The starting design is a 94-residue minibinder, modelled with its first two strands lying against a BMP family ABC transporter substrate-binding protein from a Chloroflexota bacterium.

Target sequence: MARVGMEGWWALLLLMAGLMAACGEPGAAPDSAKTHVCIATNADGLASHTFNQLAITGARGAGAQVQIVASHATSDYLSSLQRCATAHPDLVIAISPDMATAVWRAAQLHQTQRFALVDATPIDDNGQPVDLGNVADLLFKQQEPAYLVGALAGLMEKEKVGNASHNVLGILGANHGPAVDPYIAGFIAGARSTDPGVIVKLTYSDSQDPAFCKQLGITQISGGADIVFEVTGRCASGYIDAAYDASVYAIGSNNDEAFVSPAVITSALKRVDHVVGLTVQRLEAGQFRGGQQIFSVQEDATGFTMPSSIVPQDVINQVLDIRVKIRNGVIVPPDTIPPGV

Starting binder sequence: MVNDIDYQKAEPIFDLLERYGFLWIWYPPDEEGIFTIEALREDRRGREIGYINLKISAETYELVEAEIRLYGDREENERLVRELFELLEEVRRR

A model of the two together, with the target as the first chain:
Amino acid sequence: MARVGMEGWWALLLLMAGLMAACGEPGAAPDSAKTHVCIATNADGLASHTFNQLAITGARGAGAQVQIVASHATSDYLSSLQRCATAHPDLVIAISPDMATAVWRAAQLHQTQRFALVDATPIDDNGQPVDLGNVADLLFKQQEPAYLVGALAGLMEKEKVGNASHNVLGILGANHGPAVDPYIAGFIAGARSTDPGVIVKLTYSDSQDPAFCKQLGITQISGGADIVFEVTGRCASGYIDAAYDASVYAIGSNNDEAFVSPAVITSALKRVDHVVGLTVQRLEAGQFRGGQQIFSVQEDATGFTMPSSIVPQDVINQVLDIRVKIRNGVIVPPDTIPPGV
Amino acid sequence: MVNDIDYQKAEPIFDLLERYGFLWIWYPPDEEGIFTIEALREDRRGREIGYINLKISAETYELVEAEIRLYGDREENERLVRELFELLEEVRRR
């Protein structure tokens, strides 16, 4: 099936353009002077700003020799991790929560192999988080970037920038829980810090179908929302489409959707490339450890993507000042949603 | 059923993508013996300026499907596309 971009070009003939091993030597045995990293990708592919792409960029940027094992689907994840482990690299990197159970299995089968899991903790067959001594869980204080984009949204509403005039924000969450609720908590607190009178409409989706999430967006926008924040998975595109169709704005949560729709004015940023680079450096310094490692603005690991030109520079400067205050401990973004939302 | 690729046979494809500034990965053959090459090129600002997804038979090296999106310099992109398809046919024949 051919993939068609929204404003992209189509190949008329199905016939038918990086640098996987460019910093590492293609087809060569590992250089014993370099850290050998094997990245087992998840099925999201190599699109711009995916965590797969960022992990590769981060490991190469730290000077590692990078081997990549790509996955088509969830069913490939365990075999991809095991292909990495049988090469005995210094580190195997797995990507995102959807690999969490595969990492749990691979790390137990290969107990002398070091693993890192980006943005998740390993999860057993019963769905329970499990700390493993050979797995570094590379986690983010996601309330931090959410607070920053919330503050941006509050300023946009207060200053009535462009189509942001109703003083109403929409939020769509995938589910209740530790992966989603801190984003929502940070966003609300950030928005209220810069616009105390802002109205927030929070909805959780019962479905990952983009059409379902589009309808939820239409409902919020009909109720006055003119900036919407998604903390969702596969259905984010539908929610963002609702904003696009209505000529209002959207804010992304993990970078992935920010560059595919003109409605997206910024995204909460997790600097996976930087965090992977730091992890390689810590490994080289003999400081690898298993368990949870929570990255924050202190490690320059959280922020927001470069906003679209609709966002005034004075708004951007104020949000950057807020980031400095978070770094200095003057502002501590909350990770629990306030009562009455 | 073919479970891997002939890396030496595929290597010229990877080299071509690298020459045009693409970051690339490949996926092992699926149940039908089709492997995938995926490549991405960005400008200095992180915007996508090229995306290539090639599905190729690991048994015959016949191109089964291609998705190509190229932006920016037209002459360079036309040269890339021509060179890529010429190379794919050459690799298939070897």

All structures and effects on binding described here are computed predictions, not measurements.

Target L46 is the hub of the starting interface, met by binder L23 and I25 from strand 1 and E38 and L40 from strand 2. Binder I25 also reaches target I68, while binder Y27 lies along target A70, S71 and H72. Hydrogen bonds join binder E38 to the backbone of target L46, and the backbone of binder G46 to target H49. Binder E18, in helix 1, touches target A22.

## Round 1: position 9

The swap is K to E at position 9, a helix 1 site with no lasting target contact. The mutant should bind the target more avidly than the starting design, and it becomes the incumbent. E9 also stays off the target, although the binder's placement shifts. The charge reversal may alter long-range electrostatics, but no direct contact explains the gain.

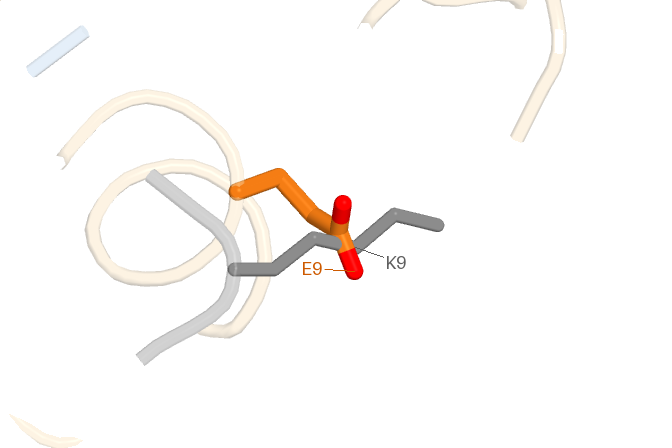
K to E at position 9, with the old side chain gray and the new one orange; target residues, blue in close-ups, are too distant to appear here. In every panel, a dashed line is a polar contact in that particular model; the description keeps to bonds found in a majority of the models.

## Round 2: position 2

V to L at position 2 lengthens an N-terminal loop residue that has no stable partner on the target. With leucine installed, the design is predicted to be an equivalent binder, and the incumbent stays. The pose moves, but L2 finds no steady partner either, so its extra nonpolar surface probably goes unused.

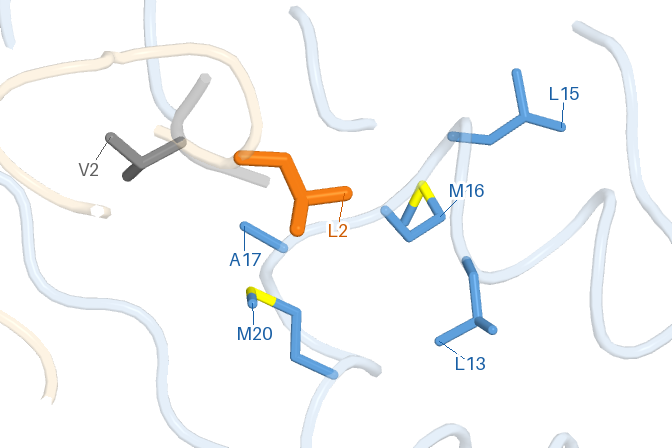
V to L at position 2, with the old binder overlaid on the new pose, near target L13, L15, M16, A17 and M20.

## Round 3: positions 23 and 40

L to Y at position 23 is paired with L to E at position 40. In the incumbent, both strand leucines rest against target L46 and Q53, and binder L23 also reaches target I56. Predicted affinity shows a large decline, and the pair is dropped. The variant cannot be placed reliably on the target. A bulky ring and a carboxylate could each disrupt this largely aliphatic patch, but their effects are not separated.

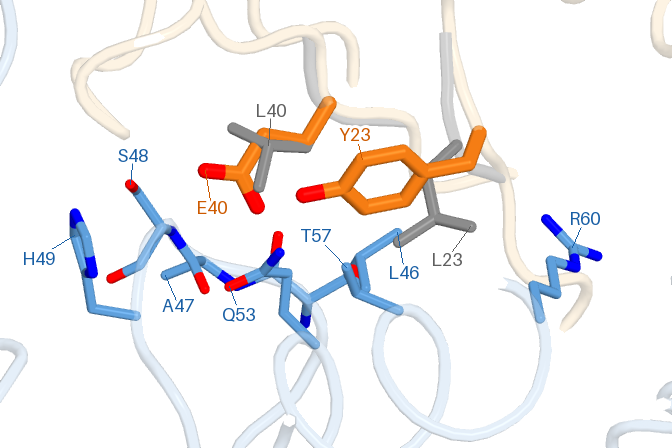
L to Y at position 23 and L to E at position 40, overlaid on the earlier pose, with target residues including L46, Q53, T57 and R60.

## Round 4: position 30

D to N at position 30 removes the charge from a loop residue that touches target H72. The variant is modelled as a worse binder than the incumbent and is set aside. N30 still meets H72, but the pose changes and binder E42 loses its hydrogen bond to target S48. The carboxylate may suit the neighbouring histidine better than an amide does.

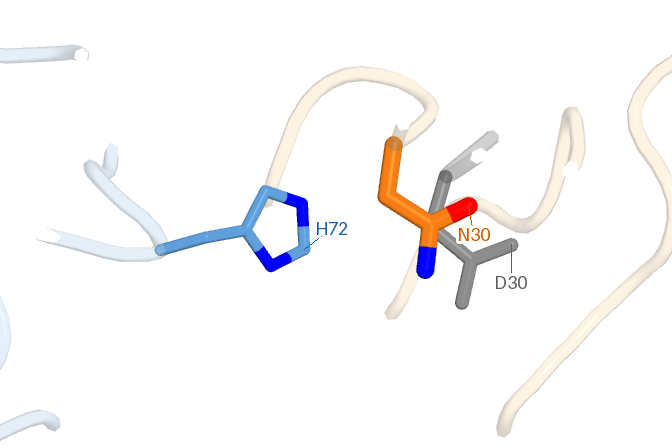
D to N at position 30, beside target H72.

## Round 5: position 14

F to M at position 14 replaces a helix 1 aromatic that makes no persistent target contact. Predicted binding is essentially unchanged, and F14 stays. The binder repositions without engaging the methionine, which suggests that either nonpolar side chain serves here.

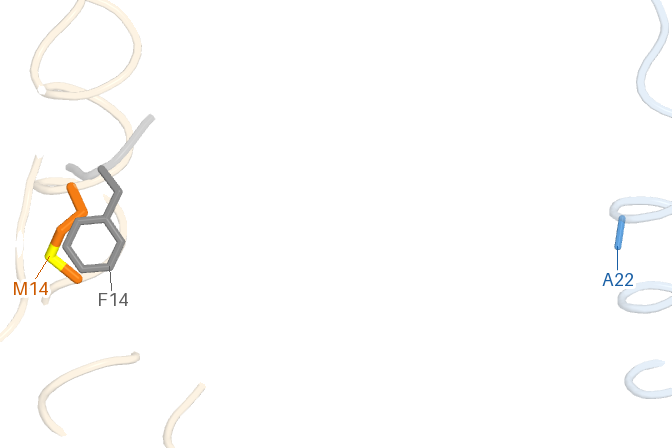
F to M at position 14, with target A22.

## Round 6: position 69

R to F at position 69 puts an aromatic ring on strand 4, where arginine has no regular contact with the target. The mutant should bind less avidly than the incumbent and is not kept. F69 is likewise unengaged. In the altered pose, binder M1 and V2 meet target Q67, while the bond from binder E42 to target S48 disappears. The cost appears indirect, perhaps arising from the lost charge.

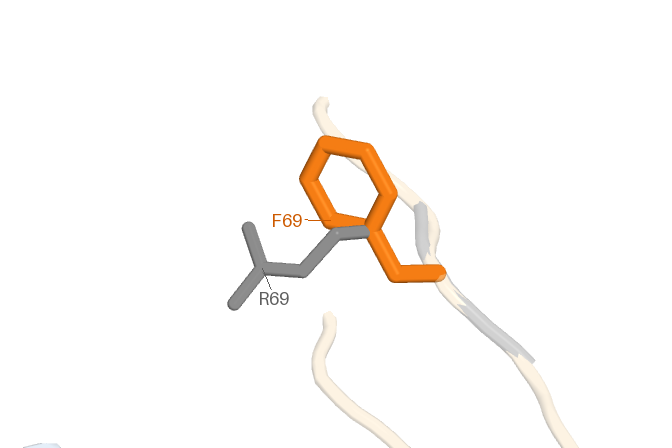
R to F at position 69, with the old binder overlaid on the new pose and no target residue near enough to draw.

## Round 7: positions 28 and 42

P to L at position 28 comes with E to L at position 42. The backbone of loop residue P28 hydrogen-bonds to target H72, and E42, on strand 2, bonds to target S48. With both leucines installed, the design is expected to be a far inferior binder, and the incumbent stands. No dependable pose emerges. Losing proline may loosen the loop, and a leucine side chain cannot hydrogen-bond as glutamate does, but neither swap can be blamed alone.

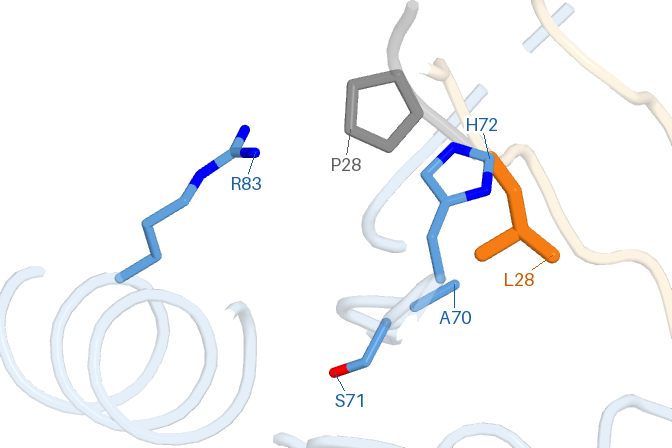
P to L at position 28, overlaid on the earlier pose, with target A70, S71, H72 and R83.

## Round 8: position 92

R to K at position 92 alters a helix 2 residue with no sustained target contact. Computed affinity shows no real departure from the incumbent, which is retained. Despite a shift in pose, K92 remains uninvolved, consistent with a charge-preserving swap outside the interface.

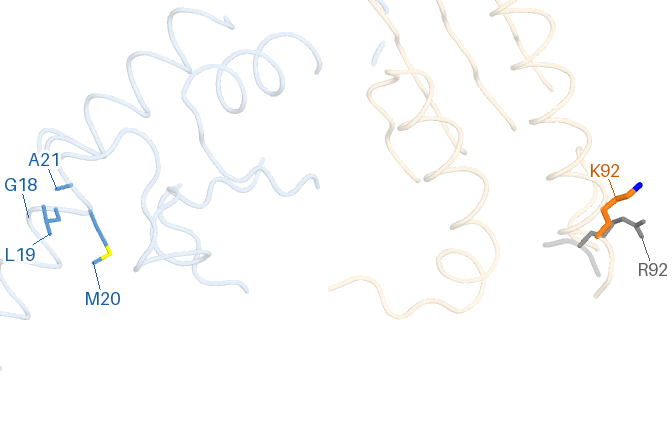
R to K at position 92, with target G18, L19, M20 and A21.

## Round 9: position 69

R to V at position 69 replaces the unengaged strand 4 arginine with a small, branched residue. The variant is predicted to be a worse binder than the incumbent and is discarded. The valine makes no steady contact; as the binder moves, its Y51 meets target A47 and its E42 releases target S48. Since phenylalanine also fares poorly, this position may prefer a charged or polar side chain.

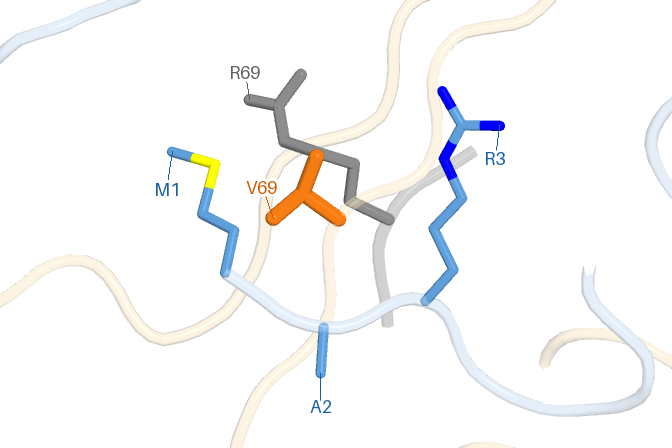
R to V at position 69, with target M1, A2 and R3.

## Round 10: positions 61 and 92

Y to W at position 61, in a loop, accompanies R to L at position 92, in helix 2. Neither original residue holds on to the target. In modelled binding, the variant is about unchanged, and neither swap is kept. The new side chains also lack stable partners, but binder E38 and Y51 pick up target A47 in a shifted pose. Binder E42 again loses target S48, so that loss does not always bring a predicted decline.

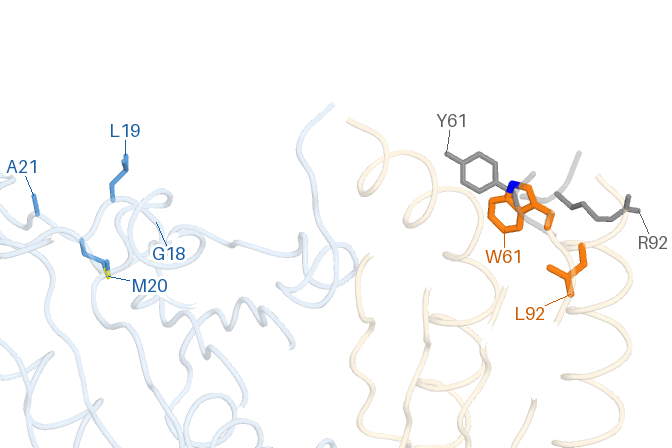
Y to W at position 61 and R to L at position 92, with target G18, L19, M20 and A21.

## Round 11: positions 2 and 6

V to L at position 2 returns, now with D to S at position 6 in helix 1. Neither old residue touches the target consistently. The double mutant should bind more avidly than the incumbent, and both swaps carry forward. The pose adjusts, but neither new residue gains a lasting contact to explain the result. Because L2 alone is neutral in round 2, the benefit probably depends on S6, by itself or together with L2.

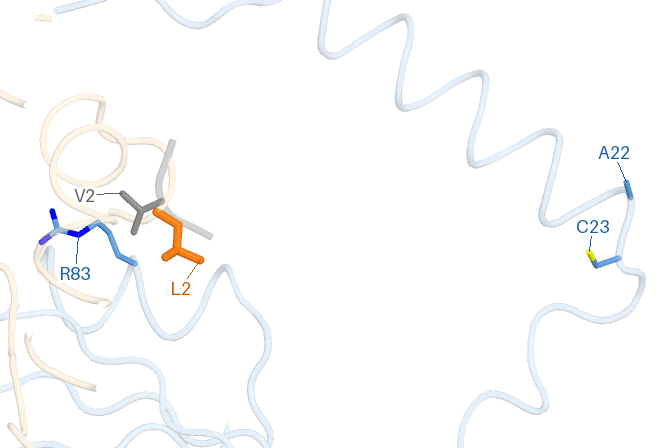
V to L at position 2, with target A22, C23 and R83.

## Round 12: position 40

L to F at position 40 enlarges a strand 2 residue that now leans on target Q53. With phenylalanine installed, the design is predicted to be a much inferior binder, so L40 stays. The variant has no well-defined placement. As the swap preserves nonpolar character, the likely problem is the size or shape of the ring.

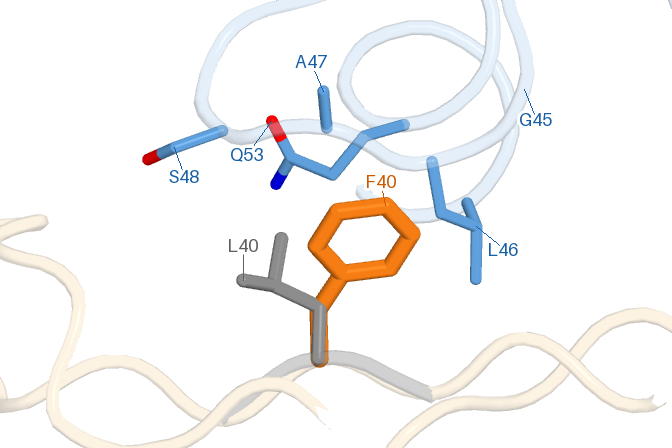
L to F at position 40, overlaid on the earlier pose, with target G45, L46, A47, S48 and Q53.

## Round 13: position 40

L to Y at position 40 replaces the same leucine, next to target Q53, with a hydroxyl-bearing ring. Predicted affinity falls far below that of the incumbent, which remains. Again no trustworthy pose results. The hydroxyl offers no rescue, supporting the inference that this site has little room for an aromatic.

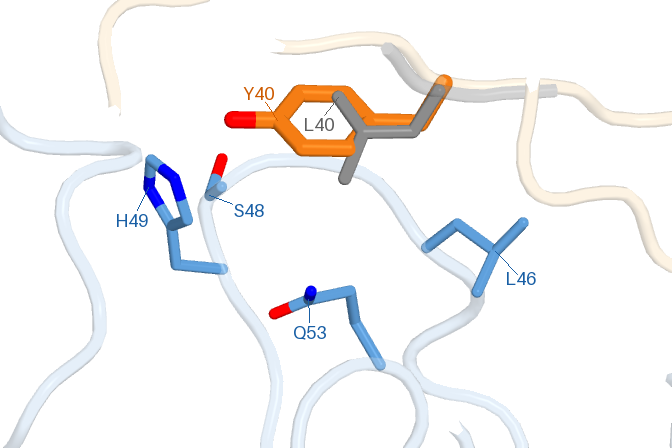
L to Y at position 40, with target L46, S48, H49 and Q53.

## Round 14: position 27

Y to L at position 27 removes the strand 1 ring that spans target A70, S71 and H72. The variant is computed to be a worse binder than the incumbent, and Y27 is retained. In the shifted pose, leucine reaches A70 and H72 but misses S71. The broad, flat tyrosine probably covers this stretch more fully.

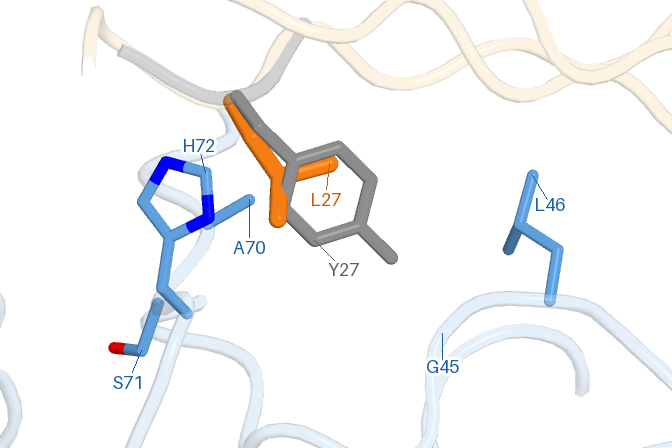
Y to L at position 27, with target G45, L46, A70, S71 and H72.

## Round 15: position 23

L to I at position 23 moves the branch point of a strand 1 side chain that contacts target L46, Q53 and I56. Predicted binding is improved, and the variant becomes the incumbent. I23 keeps only target I56, but the binder resettles so that its M1 meets target H36 and its L2 engages target Q67 and R83. Binder P28 and E38 give up their hydrogen bonds to target H72 and L46. Isoleucine's preference for strands and the newly engaged N-terminus may outweigh those losses.

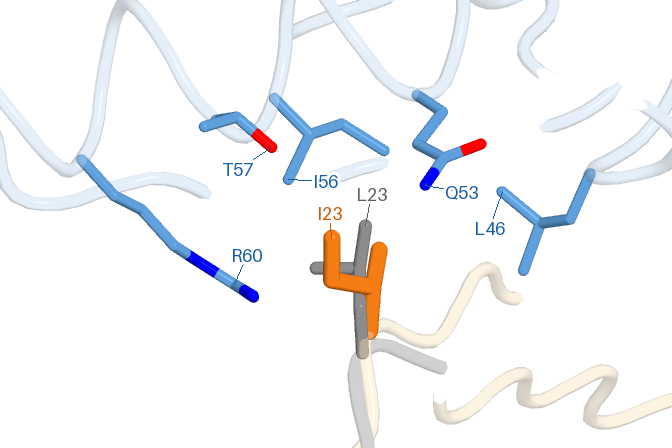
L to I at position 23, with target L46, Q53, I56, T57 and R60.

## Round 16: position 25

I to A at position 25 trims a strand 1 residue lying against target G45, L46, I68 and A70. The mutant should bind more avidly than the incumbent, and it takes over. A25 still touches target L46 and I68, while a change in pose brings binder I23 to target Q53 and binder W26 to target R83. The smaller side chain may let the strand seat more closely.

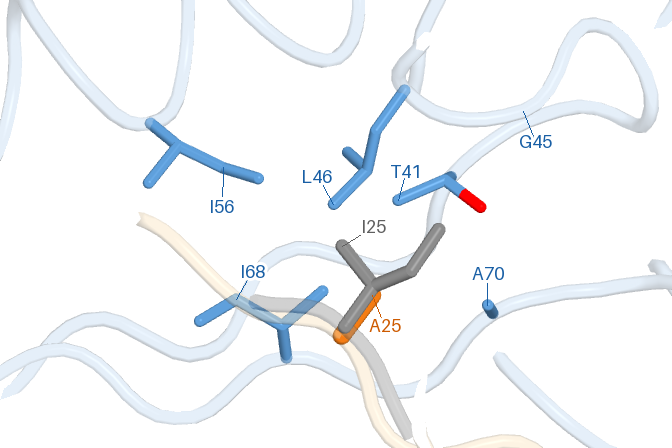
I to A at position 25, with target T41, G45, L46, I56, I68 and A70.

## The final design

The best design is the round 16 variant, which is predicted to bind far better than the start. It carries V to L at position 2, D to S at position 6, K to E at position 9, L to I at position 23 and I to A at position 25.

Final binder sequence: MLNDISYQEAEPIFDLLERYGFIWAWYPPDEEGIFTIEALREDRRGREIGYINLKISAETYELVEAEIRLYGDREENERLVRELFELLEEVRRR

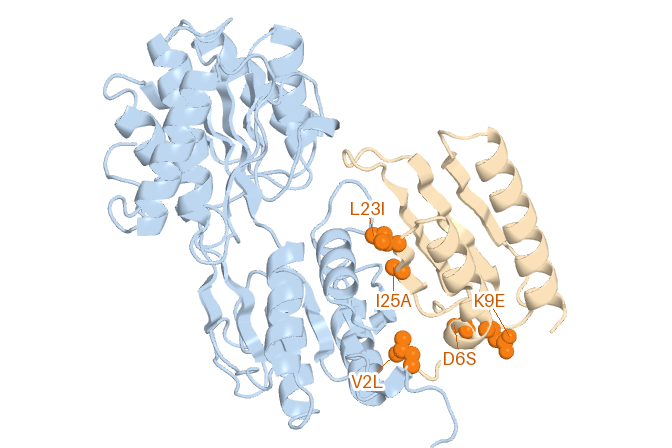
The final complex, with the target pale blue, the binder pale orange and the side chains that differ from the start as orange spheres.

The interface is modelled with confidence. Binder W26 forms backbone hydrogen bonds with target I68 and A70, pairing strand with strand. Binder I23, A25, E38 and L40 surround target L46, with E38 again bonded to its backbone. Binder M1, L2 and Y7 gather at target Q67, and salt bridges link binder D4 to target R83 and binder E18 to target R60.

## What the predictions favor

The predictions favor a binder whose strand 1 pairs with the target strand at I68 to A70 while compact nonpolar side chains enclose target L46. On the binder, that means isoleucine at 23, alanine at 25 and leucine at 40, with tyrosine at 27 covering target A70 to H72. The binder's N-terminus extends the interface to target Q67 and R83. Binder E9, and S6 together with L2, are also favored, though neither E9 nor S6 contacts the target steadily.

The clearest thing to avoid is an aromatic at binder position 40. The predictions also disfavor leucine at 27, asparagine at 30 and nonpolar replacements for binder R69. Tyrosine at 23 with glutamate at 40, and leucines at both 28 and 42, are strongly disfavored as pairs, with the share of each swap unresolved.